An isoleucine on a β-strand, with acidic and basic side chains nearby, marks the binding site on this target, a DUF2969 domain-containing protein from Ligilactobacillus.

Target sequence: MSKREKNIEILEVEKIVDNNTITELTTKDQEVIGRILQDGKRYIAELKNGETFRVSSQAEAMEILLREYHLHR

Starting nanobody (VHH): DVQLVESGGGLVQPGGSLRLSCVASGFSKSSFAMGWVRQAPGKGLEWVSEIILVHLLLYADSVKGRFAISRDNAKNTLYLQMNRLKPEDTAVYYCARGEFLHDDGDYAGQGTQVTVSS

Computed backbone of the complex, before any changes:
Amino acid sequence: MSKREKNIEILEVEKIVDNNTITELTTKDQEVIGRILQDGKRYIAELKNGETFRVSSQAEAMEILLREYHLHR
Amino acid sequence: DVQLVESGGGLVQPGGSLRLSCVASGFSKSSFAMGWVRQAPGKGLEWVSEIILVHLLLYADSVKGRFAISRDNAKNTLYLQMNRLKPEDTAVYYCARGEFLHDDGDYAGQGTQVTVSS
Repeated sequence: MSKREKNIEILEVEKIVDNNTITELTTKDQEVIGRILQDGKRYIAELKNGETFRVSSQAEAMEILLREYHLHR
Repeated sequence: DVQLVESGGGLVQPGGSLRLSCVASGFSKSSFAMGWVRQAPGKGLEWVSEIILVHLLLYADSVKGRFAISRDNAKNTLYLQMNRLKPEDTAVYYCARGEFLHDDGDYAGQGTQVTVSS
């Protein structure tokens, strides 16, 4: 949990699309922050604009999504 | 600037095949998730397929097993191979990058019409 995001409640919804586990992050107002997809032992952070970053943990993916969301608000 | 241009639509009989193309410019496709959405007459937008990197391929249940998404990064081109087409697949098909896959009404191009009718 990031201190810089205290004023924005983050909702995580996990769903399965075509046998892939996807975690979607949105604000309480239903604004899309991004998605996290598992790719084998790695994770992909997908920004709202479609840009992707491949990282080694879900925590790293989350950090990228939240940082990028705050930078582009 | 980002441009996405769809082509390859047409009129086909049920059971037929079409391959849609989407030529992109203004960004490096390999680092962006890309995909297809469609809009049937009088309906809202329906997510169809998405490719992430080159190997994570996602499909809506209604097209799984019949459609195949791919990309050719050297040509900045996204493809959708549509097989065993059904009348229910009749729609305008739009390619999109990221936010267009999850958002109504903000598309880069005119789309390409696919009509499946006997």

Every structure and binding effect here is computed rather than measured. Numbering runs sequentially along each chain, not by an antibody scheme, and residues are the binder's unless labelled as the target's.

At the start, I52, L53 and L56 surround that isoleucine, target I44. S31 and A33 pair backbone to backbone with target T52 and G50, while E50 and K64 form salt bridges with target R35 and D18.

The first design combines S31N and L57K. S31 hydrogen-bonds to target T52, and L57 grazes target D18. The bottom line on this pair is improved predicted binding, so both are kept. N31 holds the same bonds and K57 the same faint contact. Lysine may suit the nearby acid, but neither substitution is tested alone.

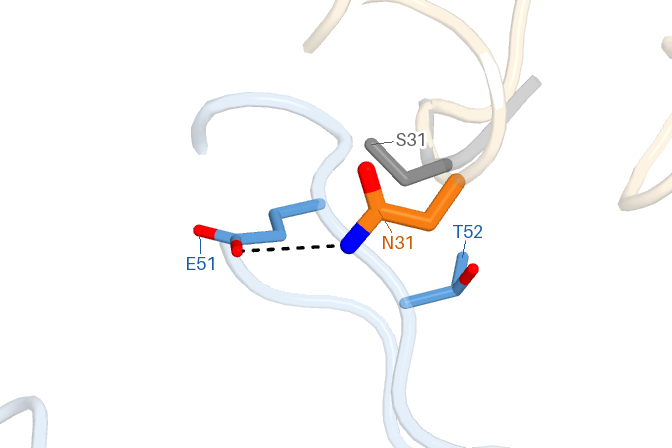
S31N beside target E51 and T52, with the old side chain gray, the new one orange and target residues blue. Each close-up shows one of several predicted models, with close polar atoms joined by dashes; the description keeps to bonds found in a majority of the models.

Next come F32Y, K57E and H102N. F32 lies against target N49, G50 and E51, K57 brushes target D18, and H102 has no lasting partner. Introducing them decreases predicted affinity relative to the best design so far, and they are dropped. The model cannot place this design reliably, leaving the cause open.

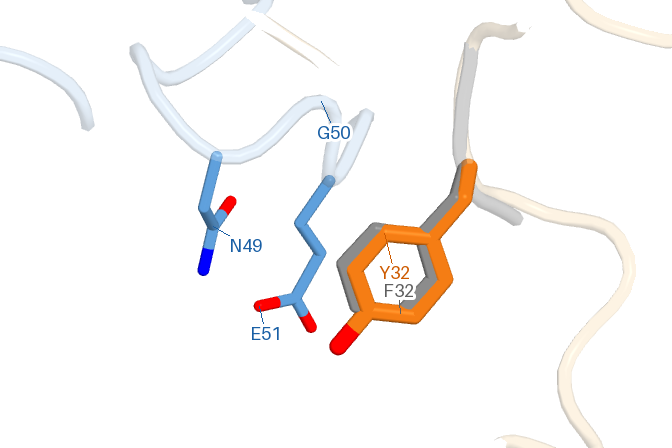
F32Y beside target N49, G50 and E51.

K29F replaces a lysine that makes no stable contact with the target. It is flagged as a predicted affinity gain and carried forward. F29 makes no stable contact either, but E99 gains a salt bridge with target R35 while nearing the like-charged target E24. The benefit is presumably indirect.

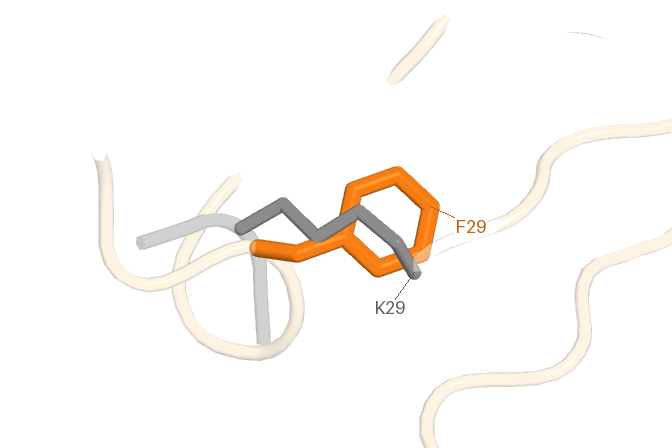
K29F, with no target residue near enough to draw.

V54E puts an acid at another position without a regular partner. Introducing it keeps predicted affinity about the same, so valine stays for now. E54 also finds no partner, which probably explains the indifference.

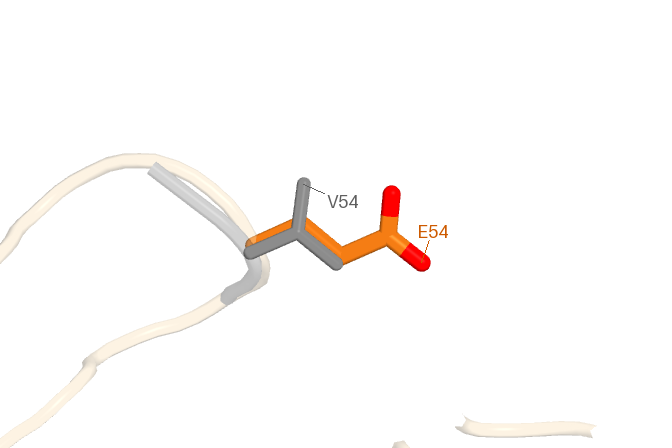
V54E, with no target residue within drawing range.

L53G and H102N alter a leucine resting on target I44 and a histidine now against target V32 and K48. The bottom line is poorer predicted binding, and neither is kept. G53 loses contact, N102 only skims target V32, and H55 and L56 leave target D39, though L56 reaches target L37. Glycine may both uncover the isoleucine and loosen the loop.

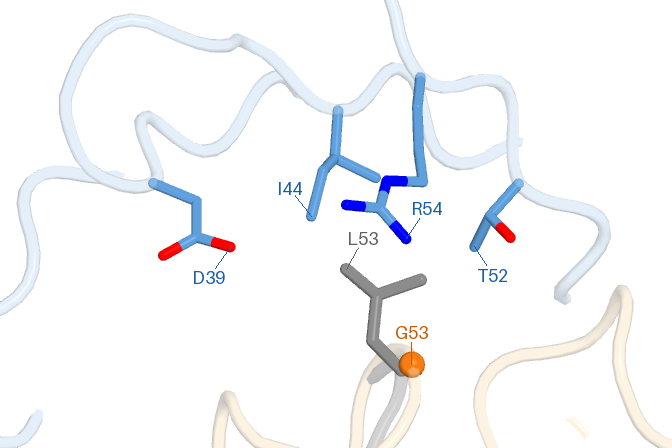
L53G with target D39, I44, T52 and R54.

F32Y and K57E return, with D104N. F32 covers target N49 through E51, K57 grazes target D18 and N20, and D104 has no consistent contact. Introducing the three decreases computed affinity, so they are set aside. Y32 preserves the ring's contacts, N104 stays unengaged, and R97 gains a hydrogen bond to the backbone of target N49. Repulsion between E57 and target D18 is plausible, although they hardly meet.

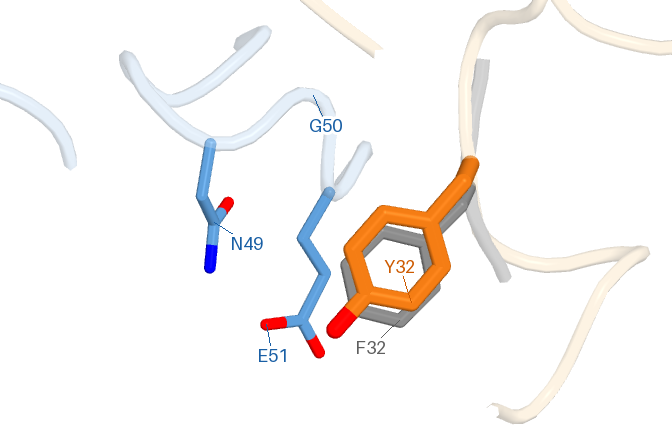
F32Y alongside target N49, G50 and E51.

I52L and L53G change two neighbors that both lean on target I44. The flag here is a predicted affinity loss, and the best design so far stands. L52 spreads across target L37, I44 and E46, but G53 is unengaged and H55 no longer rests on target D39. Losing the side chain at 53 is the likelier cause.

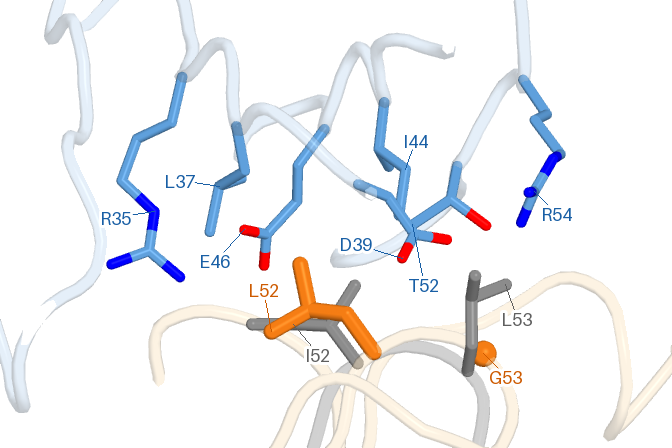
I52L and L53G amid target R35, L37, I44, E46 and R54.

A33R arrives with D103Y. A33 sits against target E46 and bonds to the backbone of target G50, while D103 brushes target K48. Introducing the pair sharply lowers predicted affinity, and both are discarded. R33 keeps the backbone bond and forms a salt bridge with target E46, but approaches target R35, which loses its bridge to E99. Y103 has no stable contact. A long cation may disturb this charge network more than its new bridge repays.

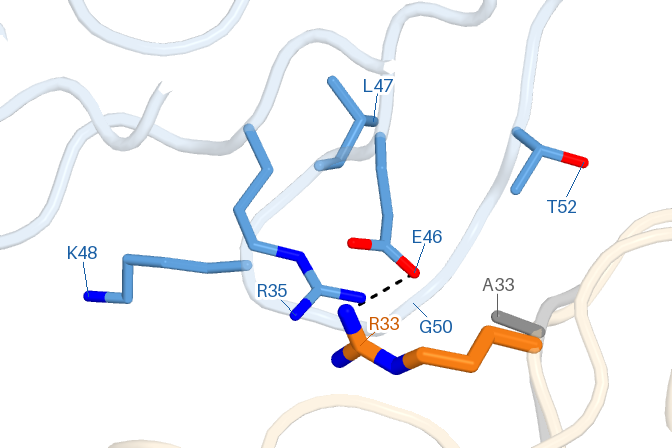
A33R near target R35, E46, K48 and G50.

The next design carries E50R, I52Y and L53F. E50 bridges to target R35 near target E46, and the other two touch target I44. The bottom line is far poorer predicted binding, so none is adopted. No dependable structure emerges. Charge reversal facing an arginine and crowding by two rings are both reasonable suspects.

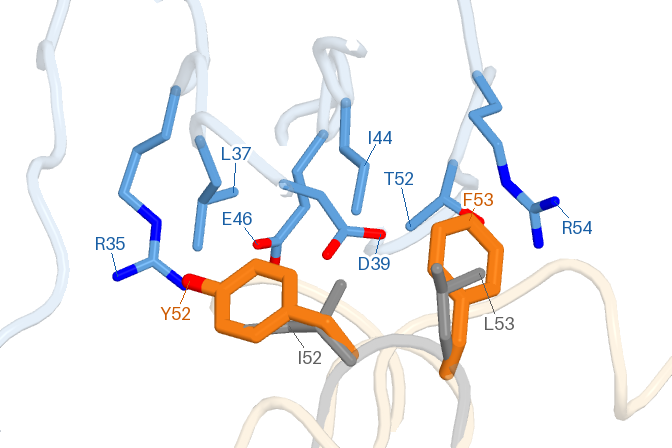
L53F and I52Y, laid onto the earlier design's pose, with target L37, I44, E46 and R54.

I52L and V54E are now combined with L56F. I52 touches target I44, V54 has no partner, and L56 meets target D39. Introducing them increases predicted affinity, and all three enter the best design so far. L52 contacts target L37, I44 and E46, F56 spans target N20, L37, D39 and I44, and W47 settles on target V17. Since V54E alone changes little, fuller hydrophobic packing at 52 and 56 probably accounts for the gain.

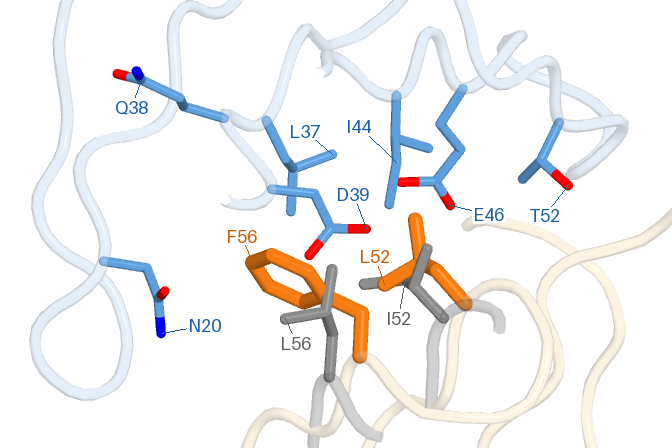
I52L and L56F with target N20, L37, D39, I44 and E46.

F56Y and L58P follow, altering that broadly engaged ring and a leucine lying on target D18 and N20. They are flagged as a large predicted loss and dropped. Y56 shifts to target V17 and I22, P58 disengages, and Y59 loses its backbone hydrogen bond to target D18. W47 and L53 also part from target V17 and R54, respectively. Proline may distort the backbone, or the hydroxyl may fit poorly where phenylalanine sits.

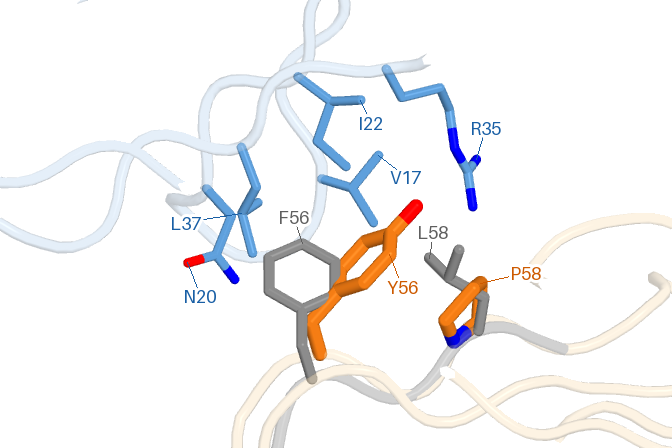
F56Y and L58P, with the old binder laid onto the new pose, near target V17, N20, I22 and L37.

Now L53G is tried alone, replacing a side chain that touches target I44 and R54. Introducing it greatly lowers predicted affinity, so leucine stays. G53 holds neither contact, and H55 loses its hydrogen bond and packing with target D39. This isolates the value of L53, which seems to support the neighboring loop as well as cover the target.

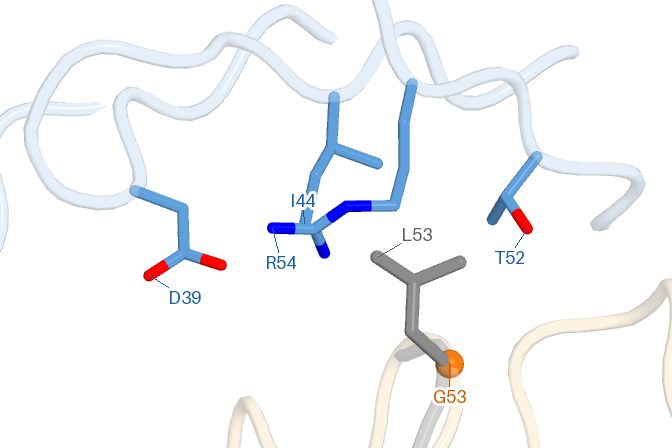
L53G beside target D39, I44, T52 and R54.

F32M and L52F change the ring over target N49 through E51 and the leucine against target L37, I44 and E46. The bottom line is weaker modelled binding, and neither is retained. M32 loses target N49, and although F52 keeps leucine's partners, H55 separates from target D39. Methionine may cover the turn less well, or the bulkier ring may displace the loop.

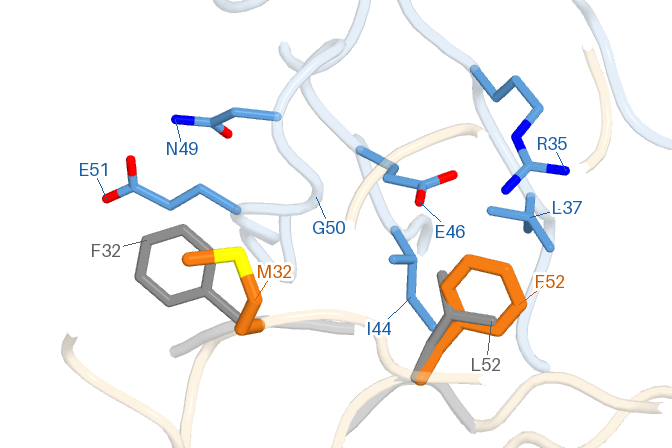
L52F and F32M with target L37, I44, E46, N49, G50 and E51.

S28N and G105I replace two residues with no persistent target contact. Introducing them increases expected affinity, and both are carried forward. Neither new side chain engages the target, so the contacts do not explain this result.

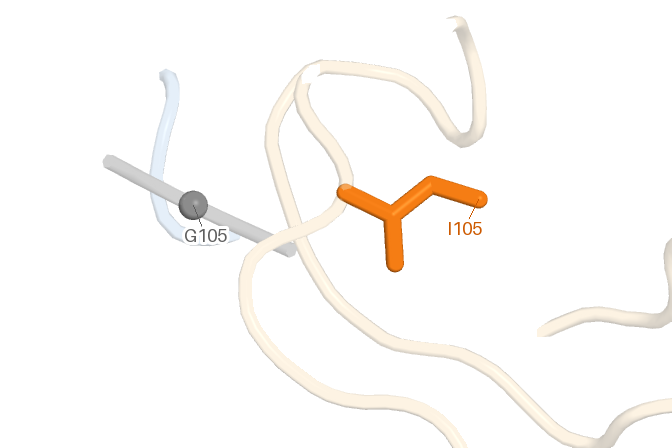
G105I, with the old binder laid onto the new pose and no target residue close enough to draw.

F32N comes with L58F. F32 still covers target N49 through E51, and L58 rests on target D18 and N20. The flag is a steep predicted drop in affinity, and the best design so far is unchanged. The modelled placement is too uncertain to read, though losing the ring at 32 or adding bulk at 58 could be responsible.

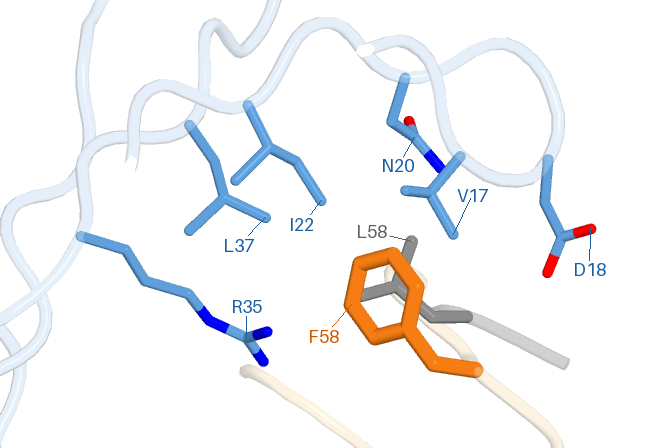
L58F near target V17, D18, N20 and I22.

Another design joins L53G to K57R and D104I. L53 contacts target I44 and R54, K57 skims target D18, and D104 is unengaged. Introducing the set lowers predicted affinity severely, and it is discarded. I104 reaches target V32 and K48, E99 bridges to target R35, and R57 behaves like lysine. However, G53 loses both partners and A33 leaves target E46. The added contacts apparently cannot replace the leucine.

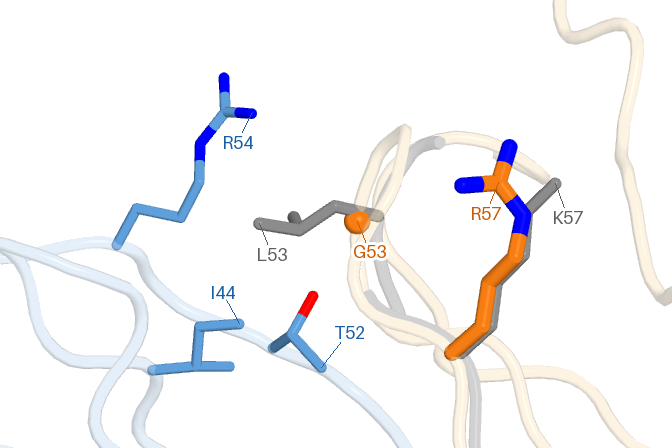
L53G and K57R with target I44, T52 and R54.

Y59R and G98V alter a tyrosine whose backbone bonds to target D18 and a glycine lightly touching target K48, N49 and G50. The bottom line is much poorer predicted binding, and neither is kept. Without a trustworthy structure the reason is uncertain, but valine may lack room beside the target's turn.

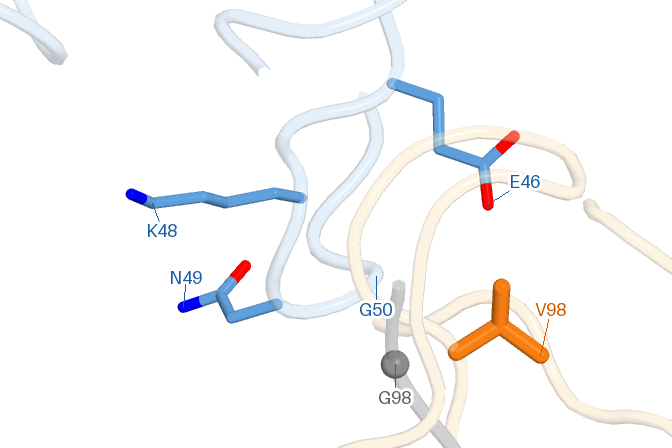
G98V, laid onto the earlier design's pose, with target E46, K48, N49 and G50.

The best design overall carries S28N, K29F, S31N, I52L, V54E, L56F, L57K and G105I. Its interface is confidently modelled, and its predicted binding is far better than that of the start.

Final sequence: DVQLVESGGGLVQPGGSLRLSCVASGFNFSNFAMGWVRQAPGKGLEWVSEILLEHFKLYADSVKGRFAISRDNAKNTLYLQMNRLKPEDTAVYYCARGEFLHDDIDYAGQGTQVTVSS

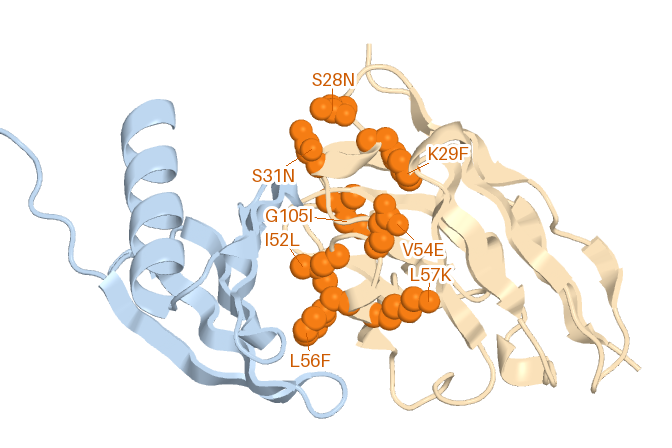
The final complex, with the target pale blue, the binder pale orange and side chains that differ from the start as orange spheres.

Against this target, the predictions favor fitted hydrophobic cover around target L37 and I44: leucine at 52, phenylalanine at 56 and, on the most direct evidence, leucine at 53, with H55 hydrogen-bonding to target D39. They favor phenylalanine at 32 over the target's turn and a small alanine at 33, alongside backbone pairing from 31, 33 and 99. The preferred design also retains acidic E50 facing target R35, and L58, Y59 and basic K64 around target D18.

The clearest thing to avoid is glycine at 53. Other warnings come only from combined substitutions: replacing F32, aromatic rings at 52 or 53, arginine at 33, 50 or 59, tyrosine at 56, glutamate at 57, proline or phenylalanine at 58, valine at 98 and asparagine at 102. Positions outside the contact surface also deserve a try, since some predicted gains arise there.